Client: The target is a calmodulin-binding protein from Hyphomicrobiales.

Target sequence: MFGITIRVSNEAAAFWNLVDEAAALEDAPSFRALNYPAHLTLARYGAIEPARLAAGLEILAAAGPLTIAFDRVCFFDNAPLVLWLRPREDRGLRDLHRHLHTAIGEDGCDPHYRPLQWQPHATLASSVPGRNRQNALDFAEKPIADFSMTFDIADALQWPPVSILHSRQLA

Starting nanobody: EVQLVESGGGLVQPGGSLTLSCAASGFTVSSAFMAWYRQAPGKKRELVAFISVDTDTNYMDSVKGRFTISRDNAKNSVYLQMNSLRAEDTAVYYCAARNLKAFEWSWGQGTLVTVSS

Co-folded model of the target and the binder:
């Protein structure tokens, strides 16, 4: 898999606290096993030419850092189940996502990451077993204090395992 | 008003050469991401080459070694030198810009390149 993310460079302690709470619902800590910081995935491909990824990073690098507020935990009822942070609606993030896909082109992009289809999310846990479904629902229903993260690095990456192909600082 | 005007397209034999030009107005090409895209009949528009604000260039693998993108700041223009042309290079070529001041893309009208014996 290939993708483009924006990530934090700082500690993001509030994010990691939620990751560790969510990991109690998993058999093993899925997010910490990535060895990768808090991030939003903006595009995903099975295969893609390097020049297209490079064009995407140029668009992101010109944008400057993005500060995004997160207001709740959400839940994908998958097998296994996924817990994630919902960002508050942000026009700048939506516009950047659209301009990124203009540069790359949508050919070969996972449909869930295309403009108009994309639900932005920051994953907390990706491997919650079905036996813990009710606990995951209870976790997602608890109110959280709003907090923000500043995404200041863009990566072109390949996984699994996570390998950074190129990085750009957001201007 | 931002405008991009492409020129230099035409009919050429396989193995031939063309130079595409893109004249920009309303912004400075040195302050923008500048790119050439192409669209063949029945296909989606695809990236061909770009030149960054920092003058870094990049190319699709299918055109590497044959095509060269360049910028002339004095003429506020971007060029695509196309050598060793092949039938599969037949497309409408578009100049595109993303200006650092504007949060929108700008596109030219396109110039047709036909590679045929």
């Amino acid at each position: 898999m290939f993708g483009i993310t924006i990530r934090v460079s700082n500690e993001a302690a509030a994010f990691w606290n939620l990751v560790d709470e969510a990991a109690a619902l998993e058999d093993a800590p899925s997010f910490r096993a990535l060895n990768y910081p808090a991030h939003l995935t903006l595009a995903r491909y099975g295969a893609i030419e390097p020049a297209r990824l490079a064009a995407g990073l140029e668009i992101l690098a010109a944008a400057g850092p993005l500060t995004i507020a997160f207001d709740r935990v959400c839940f994908f009822d998958n097998a296994p189940l996924v817990l994630w942070l919902r960002p508050r609606e942000d026009r700048g993030l939506r516009d950047l996502h659209r301009h990124l896909h203009t540069a790359i082109g949508e050919d070969g992009c996972d449909p869930h990451y295309r403009p108009l289809q994309w639900q932005p999310h920051a994953t907390l846990a990706s491997s919650v077993p079905g036996r813990n479904r009710q606990n995951a629902l209870d976790f997602a229903e608890k109110p959280i204090a709003d907090f923000s993260m500043t995404f200041d690095i863009a990566d072109a990456l390949q996984w699994p395992p996570v390998s950074i192909l190129h990085s750009r600082q957001l201007a | 008003e931002v405008q991009l005007v492409e020129s230099g397209g035409g009919l050429v034999q396989p193995g031939g050469s063309l130079t595409l030009s893109c004249a920009a107005s309303g912004f400075t090409v040195s302050s923008a991401f500048m790119a050439w895209y192409r669209q063949a009949p029945g296909k989606k528009r695809e990236l061909v080459a770009f030149i960054s604000v920092d003058t870094d260039t990049n190319y699709m693998d299918s055109v590497k070694g044959r095509f060269t993108i360049s910028r002339d700041n004095a003429k506020n223009s971007v060029y695509l030198q196309m050598n060793s042309l092949r039938a599969e290079d037949t497309a409408v070529y578009y100049c595109a810009a993303r200006n650092l001041k504007a949060f929108e893309w700008s596109w030219g009208q396109g110039t047709l390149v036909t590679v045929s014996s």

Consultant: Every structure and outcome here reflects a computed prediction of the interface, not a laboratory measurement.

Client: Does W105R, in CDR3, make the nanobody a weaker binder?

Consultant: Yes, far weaker by prediction. The binder's W105 lies against target I59, H99, T102 and A103, and hydrogen bonds to both the backbone and side chain of H99. With arginine, no reliable binding mode emerges, probably because a flexible, charged chain cannot replace the broad ring.

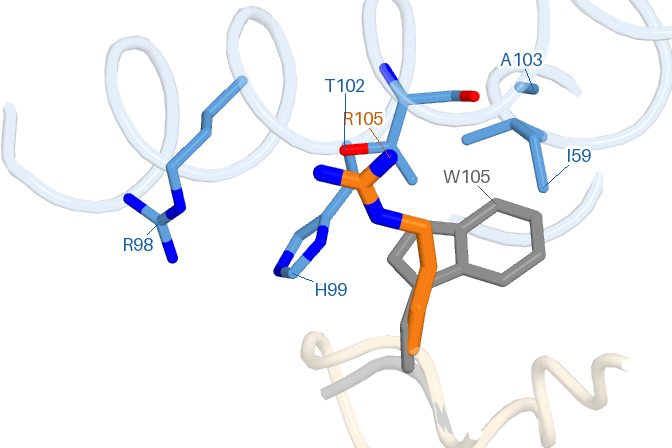
W105R overlaid on the earlier pose near target I59, H99, T102 and A103, with the old side chain gray, the new one orange and target residues blue. Throughout, dashed lines are the polar contacts of just the one model drawn; the text counts only contacts that most of the models share.

Client: Compared with the start, does F50D in CDR2 improve binding?

Consultant: No, predicted binding declines sharply. The binder's F50 covers A54, A55 and E58 on a target helix, and the variant cannot be placed with confidence. Aspartate likely gives up that cover while bringing negative charge close to E58.

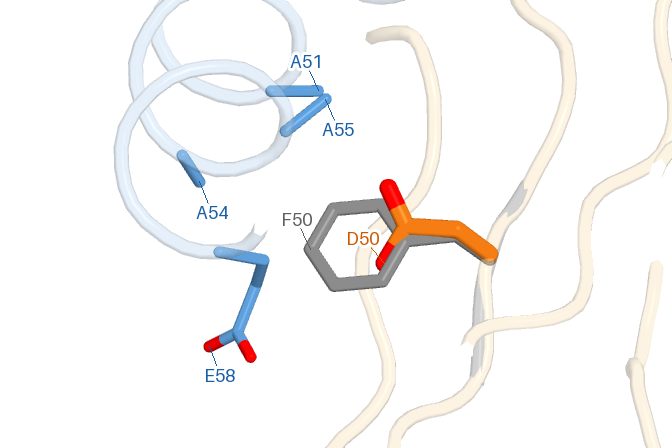
F50D overlaid on the earlier pose, beside target A51, A54, A55 and E58.

Client: Briefly, the binder's R98K and binding?

Consultant: It improves in the prediction, making this variant the current lead. Lysine keeps this CDR3 position against target I59 and H99, though arginine's hydrogen bond to H99 goes. Binder L47 also gains contact with target R52. Packing may matter more here than that hydrogen bond.

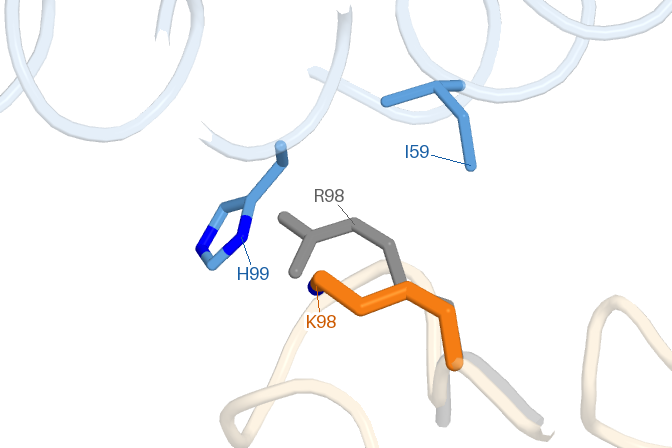
R98K with target I59 and H99.

Client: Does W105L weaken the current lead?

Consultant: Yes, it is predicted to bind far more weakly. Tryptophan spans target I59, H99, T102 and A103, whereas leucine yields no convincing complex. Being nonpolar seems insufficient: leucine is smaller, and its side chain cannot hydrogen bond to the H99 backbone.

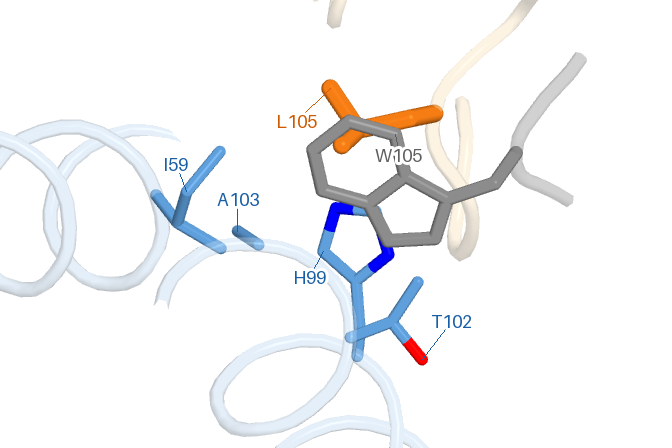
W105L among target I59, H99, T102 and A103.

Client: Does the N58V variant bind better than the current lead?

Consultant: No, computed binding falls steeply. N58, in the binder's CDR2, touches target A51, and valine leaves the docking uncertain. That modest contact does not explain so large a loss.

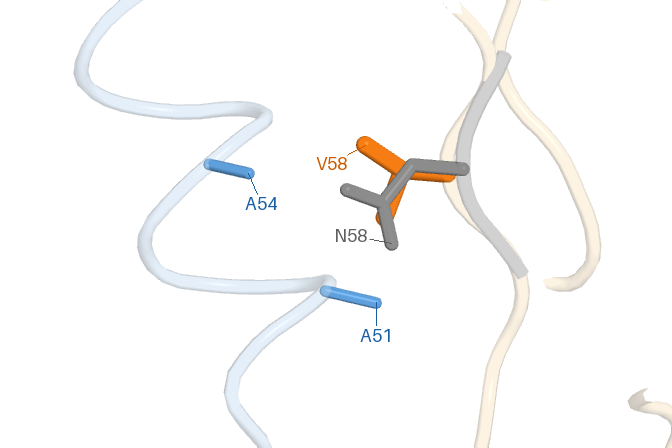
N58V superimposed on the earlier pose, near target A51 and A54.

Client: What does F50L do to binding?

Consultant: It greatly impairs predicted binding. Leucine keeps the position hydrophobic, yet no dependable pose results. The flat phenyl ring probably covers target A54, A55 and E58 in a way a shorter, branched chain cannot.

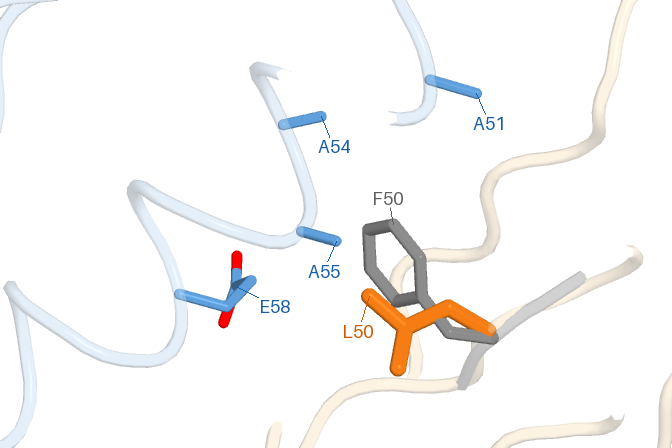
F50L on the earlier pose, with target A51, A54, A55 and E58.

Client: Does F50M make a weaker binder?

Consultant: Yes, the expected binding is far weaker. Methionine is longer and more adaptable than leucine, but it too gives no trustworthy arrangement. This suggests that the patch at target A54, A55 and E58 favors a ring.

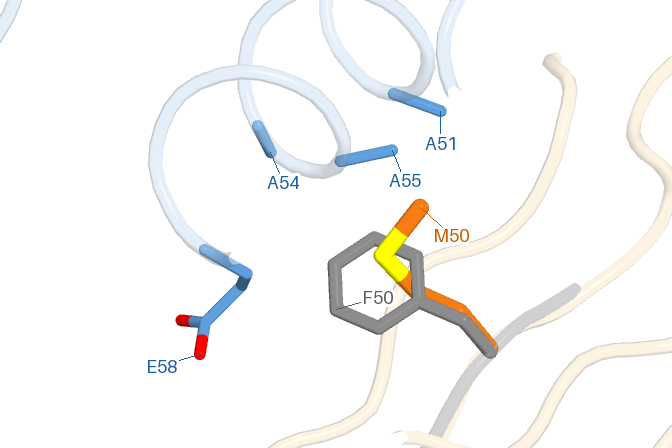
F50M overlaid on the earlier pose, facing target A51, A54, A55 and E58.

Client: Is binding improved over the current lead with F33R, in CDR1?

Consultant: No, modelled binding declines greatly. The binder's F33 rests on target A55, E58 and I59, and the arginine variant has no well-defined placement. Arginine could in principle pair with E58, but its charge probably suits the nonpolar A55 and I59 poorly.

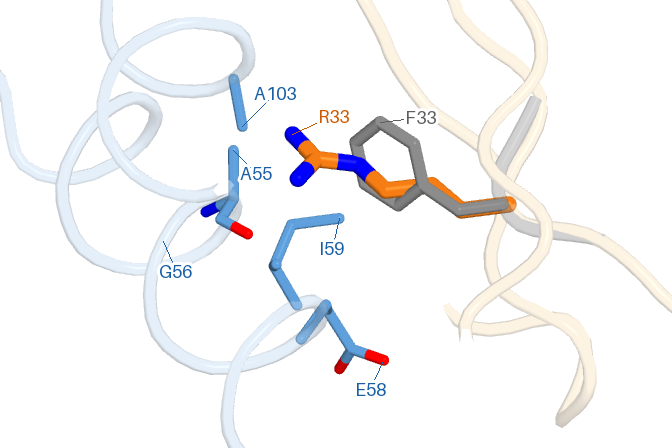
F33R superimposed on the earlier pose, near target A55, E58 and I59.

Client: In short, what is the effect of S52R in CDR2?

Consultant: Essentially none on predicted binding, so serine stays. Both side chains contact target E58. Arginine adds a salt bridge to it, but also approaches the like-charged target R168. Elsewhere, binder D56 is no longer unfavorably close to E58, while binder N58 loses target A51 and binder E104 loses its salt bridge to target R98. The gains and losses plausibly cancel.

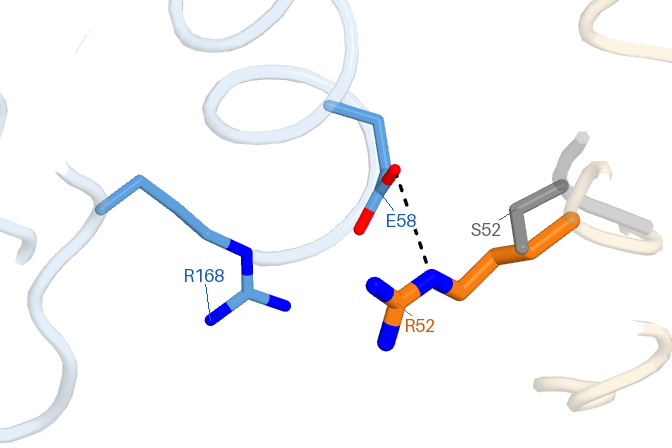
S52R with target E58 and R168.

Client: Does W105Y weaken binding?

Consultant: Yes, drastically in the prediction. Although tyrosine is aromatic and can donate a hydrogen bond, it gives no reliable complex. Tryptophan's fused rings may be needed to span target I59, H99, T102 and A103 while aiming a donor at the H99 backbone.

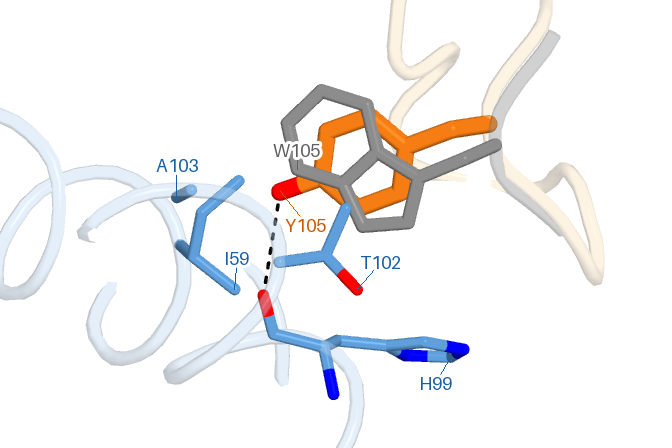
W105Y beside target I59, H99, T102 and A103.

Client: Against the current lead, does L100V in CDR3 improve binding?

Consultant: Yes, predicted binding improves, and this variant, R98K/L100V, becomes the current lead. Valine touches target A62 as leucine does, and binder D54 gains a salt bridge to target R168. The smaller side chain may let the nanobody settle differently, since the local contact alone does not explain the gain.

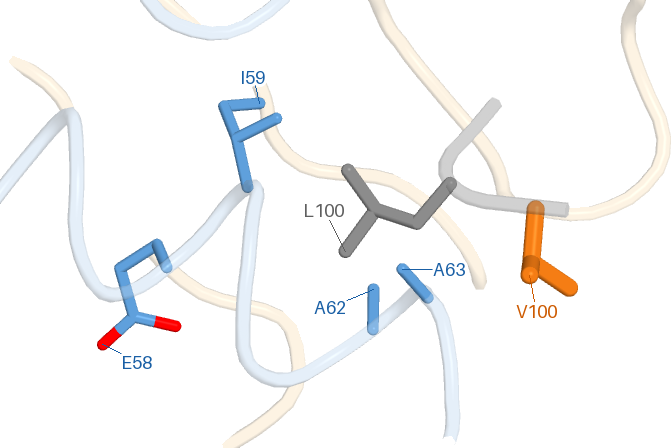
L100V near target E58, I59, A62 and A63.

Client: Briefly, the reversal K98R and binding?

Consultant: It impairs computed binding, so lysine stays. Both residues lie against target I59 and H99, and here arginine makes no hydrogen bond to H99. The contacts do not account for the difference, but the order agrees with the earlier comparison.

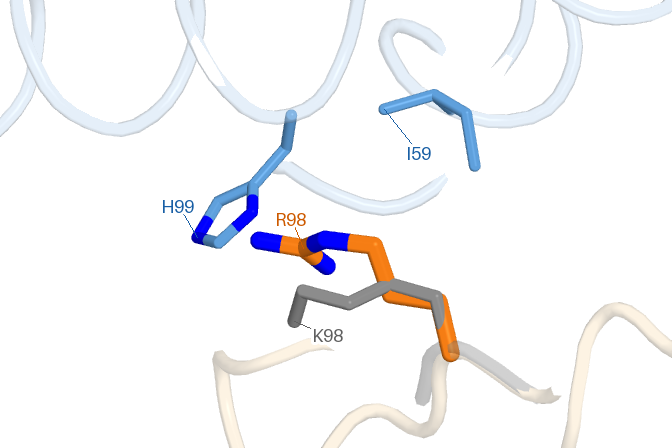
K98R beside target I59 and H99.

Client: Does K98F make the binder weaker?

Consultant: No, stronger by prediction, and the current lead now carries F98 with V100. Phenylalanine keeps target I59 and H99 and also reaches A62, while binder F103 gains packing against target A63, L96 and H99. The salt bridges from binder D54 to target R168 and binder E104 to target R98 disappear. A broader nonpolar cluster apparently outweighs them.

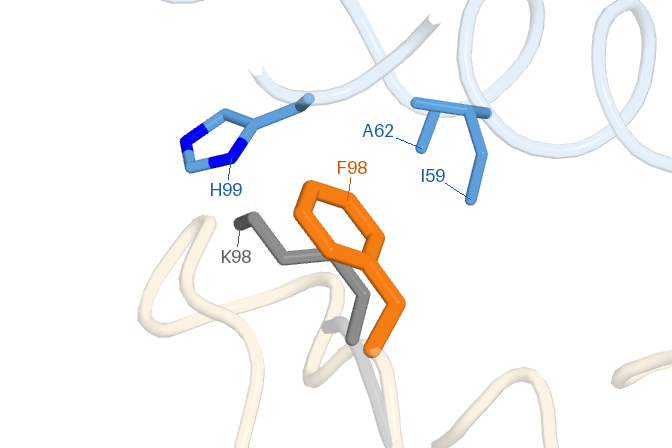
K98F with target I59, A62 and H99.

Client: Does the S52T variant improve on the current lead?

Consultant: No, predicted binding is on a par, and serine is retained. Threonine meets target E58 just as serine does, and its extra methyl group finds no new partner.

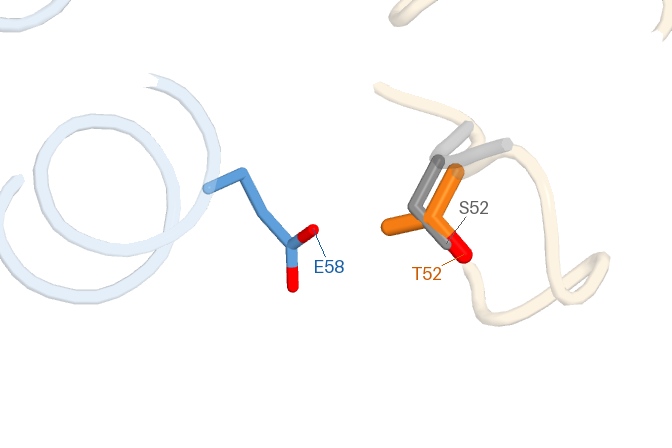
S52T next to target E58.

Client: How does F50Y affect binding?

Consultant: It has no clear predicted effect, so F50 stays. Tyrosine preserves the packing on target A54, A55 and E58, supporting the idea that the ring matters. Elsewhere the changes are mixed: binder E104 gains a hydrogen bond to target H99, binder D56 nears the like-charged target E58, and binder L47 loses target A51.

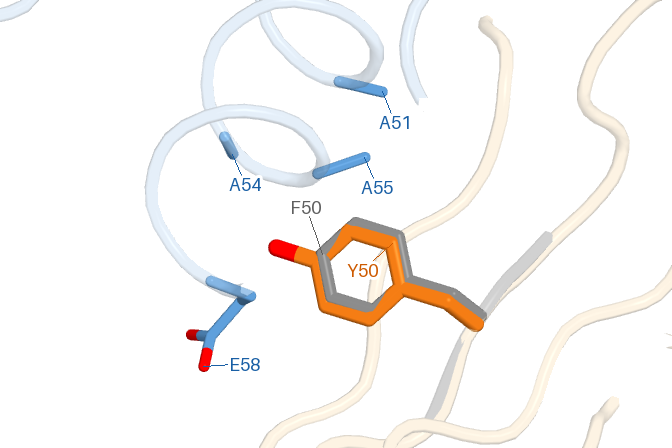
F50Y against target A51, A54, A55 and E58.

Client: Does V100T weaken binding?

Consultant: No, modelled binding is about unchanged, and the current lead keeps valine. Threonine has a similar branched shape and still contacts target A62, so a hydroxyl seems tolerated there.

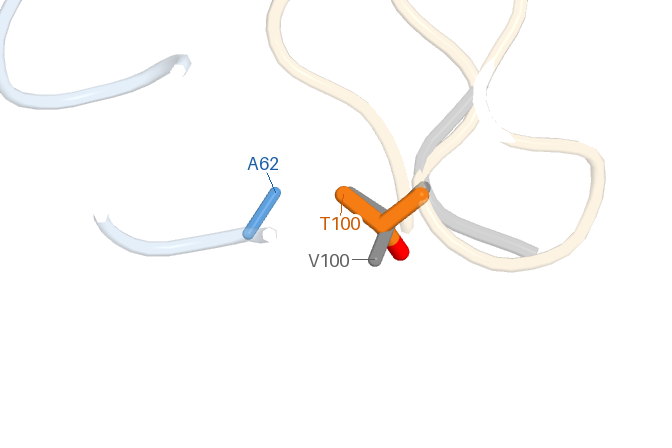
V100T beside target A62.

Client: Made on the current lead, does W105R improve binding?

Consultant: No, predicted binding again drops severely. Tryptophan still covers target I59, H99, T102 and A103 and bonds to the H99 backbone, while arginine leaves no credible pose. The added packing nearby apparently cannot compensate.

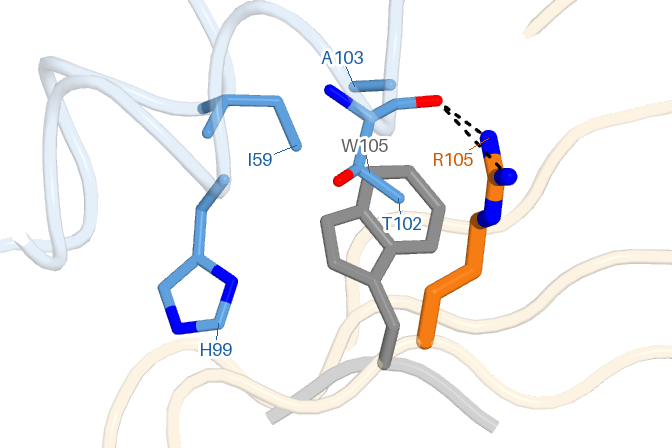
W105R among target I59, H99, T102 and A103.

Client: Which variant ranks best overall?

Consultant: The one carrying R98F/L100V relative to the start. It is predicted to bind far better than the starting nanobody, with a confidently modelled interface.

Final sequence: EVQLVESGGGLVQPGGSLTLSCAASGFTVSSAFMAWYRQAPGKKRELVAFISVDTDTNYMDSVKGRFTISRDNAKNSVYLQMNSLRAEDTAVYYCAAFNVKAFEWSWGQGTLVTVSS

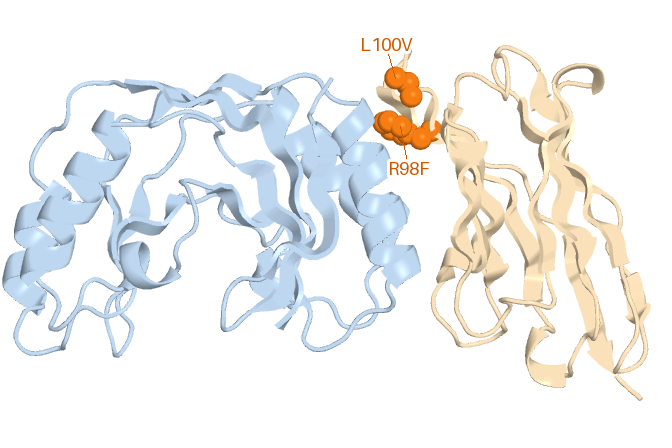
The final complex, with the target pale blue, the binder pale orange and the R98F/L100V side chains as orange spheres.

Client: What does this target want from a binder?

Consultant: The predictions favor aromatic side chains spread over its alanine-rich helical surface. Binder W105 covers target I59, H99, T102 and A103, and arginine, leucine and tyrosine all fail to replace it. Binder position 50 favors phenylalanine or tyrosine over target A54, A55 and E58, with binder F33 alongside. In CDR3, position 98 prefers phenylalanine to lysine, and lysine to arginine, while position 100 suits a compact valine or threonine against target A62. Binder F103 and framework residues such as Y37 and L47 add contacts, though no edit tests them.

The predictions argue against losing the binder's ring at 50, even to another hydrophobic residue, and against arginine at 33 or valine at 58. Binder position 52 is permissive, accepting serine, threonine or arginine. Overall, well-fitted nonpolar packing appears to count for more than extra salt bridges.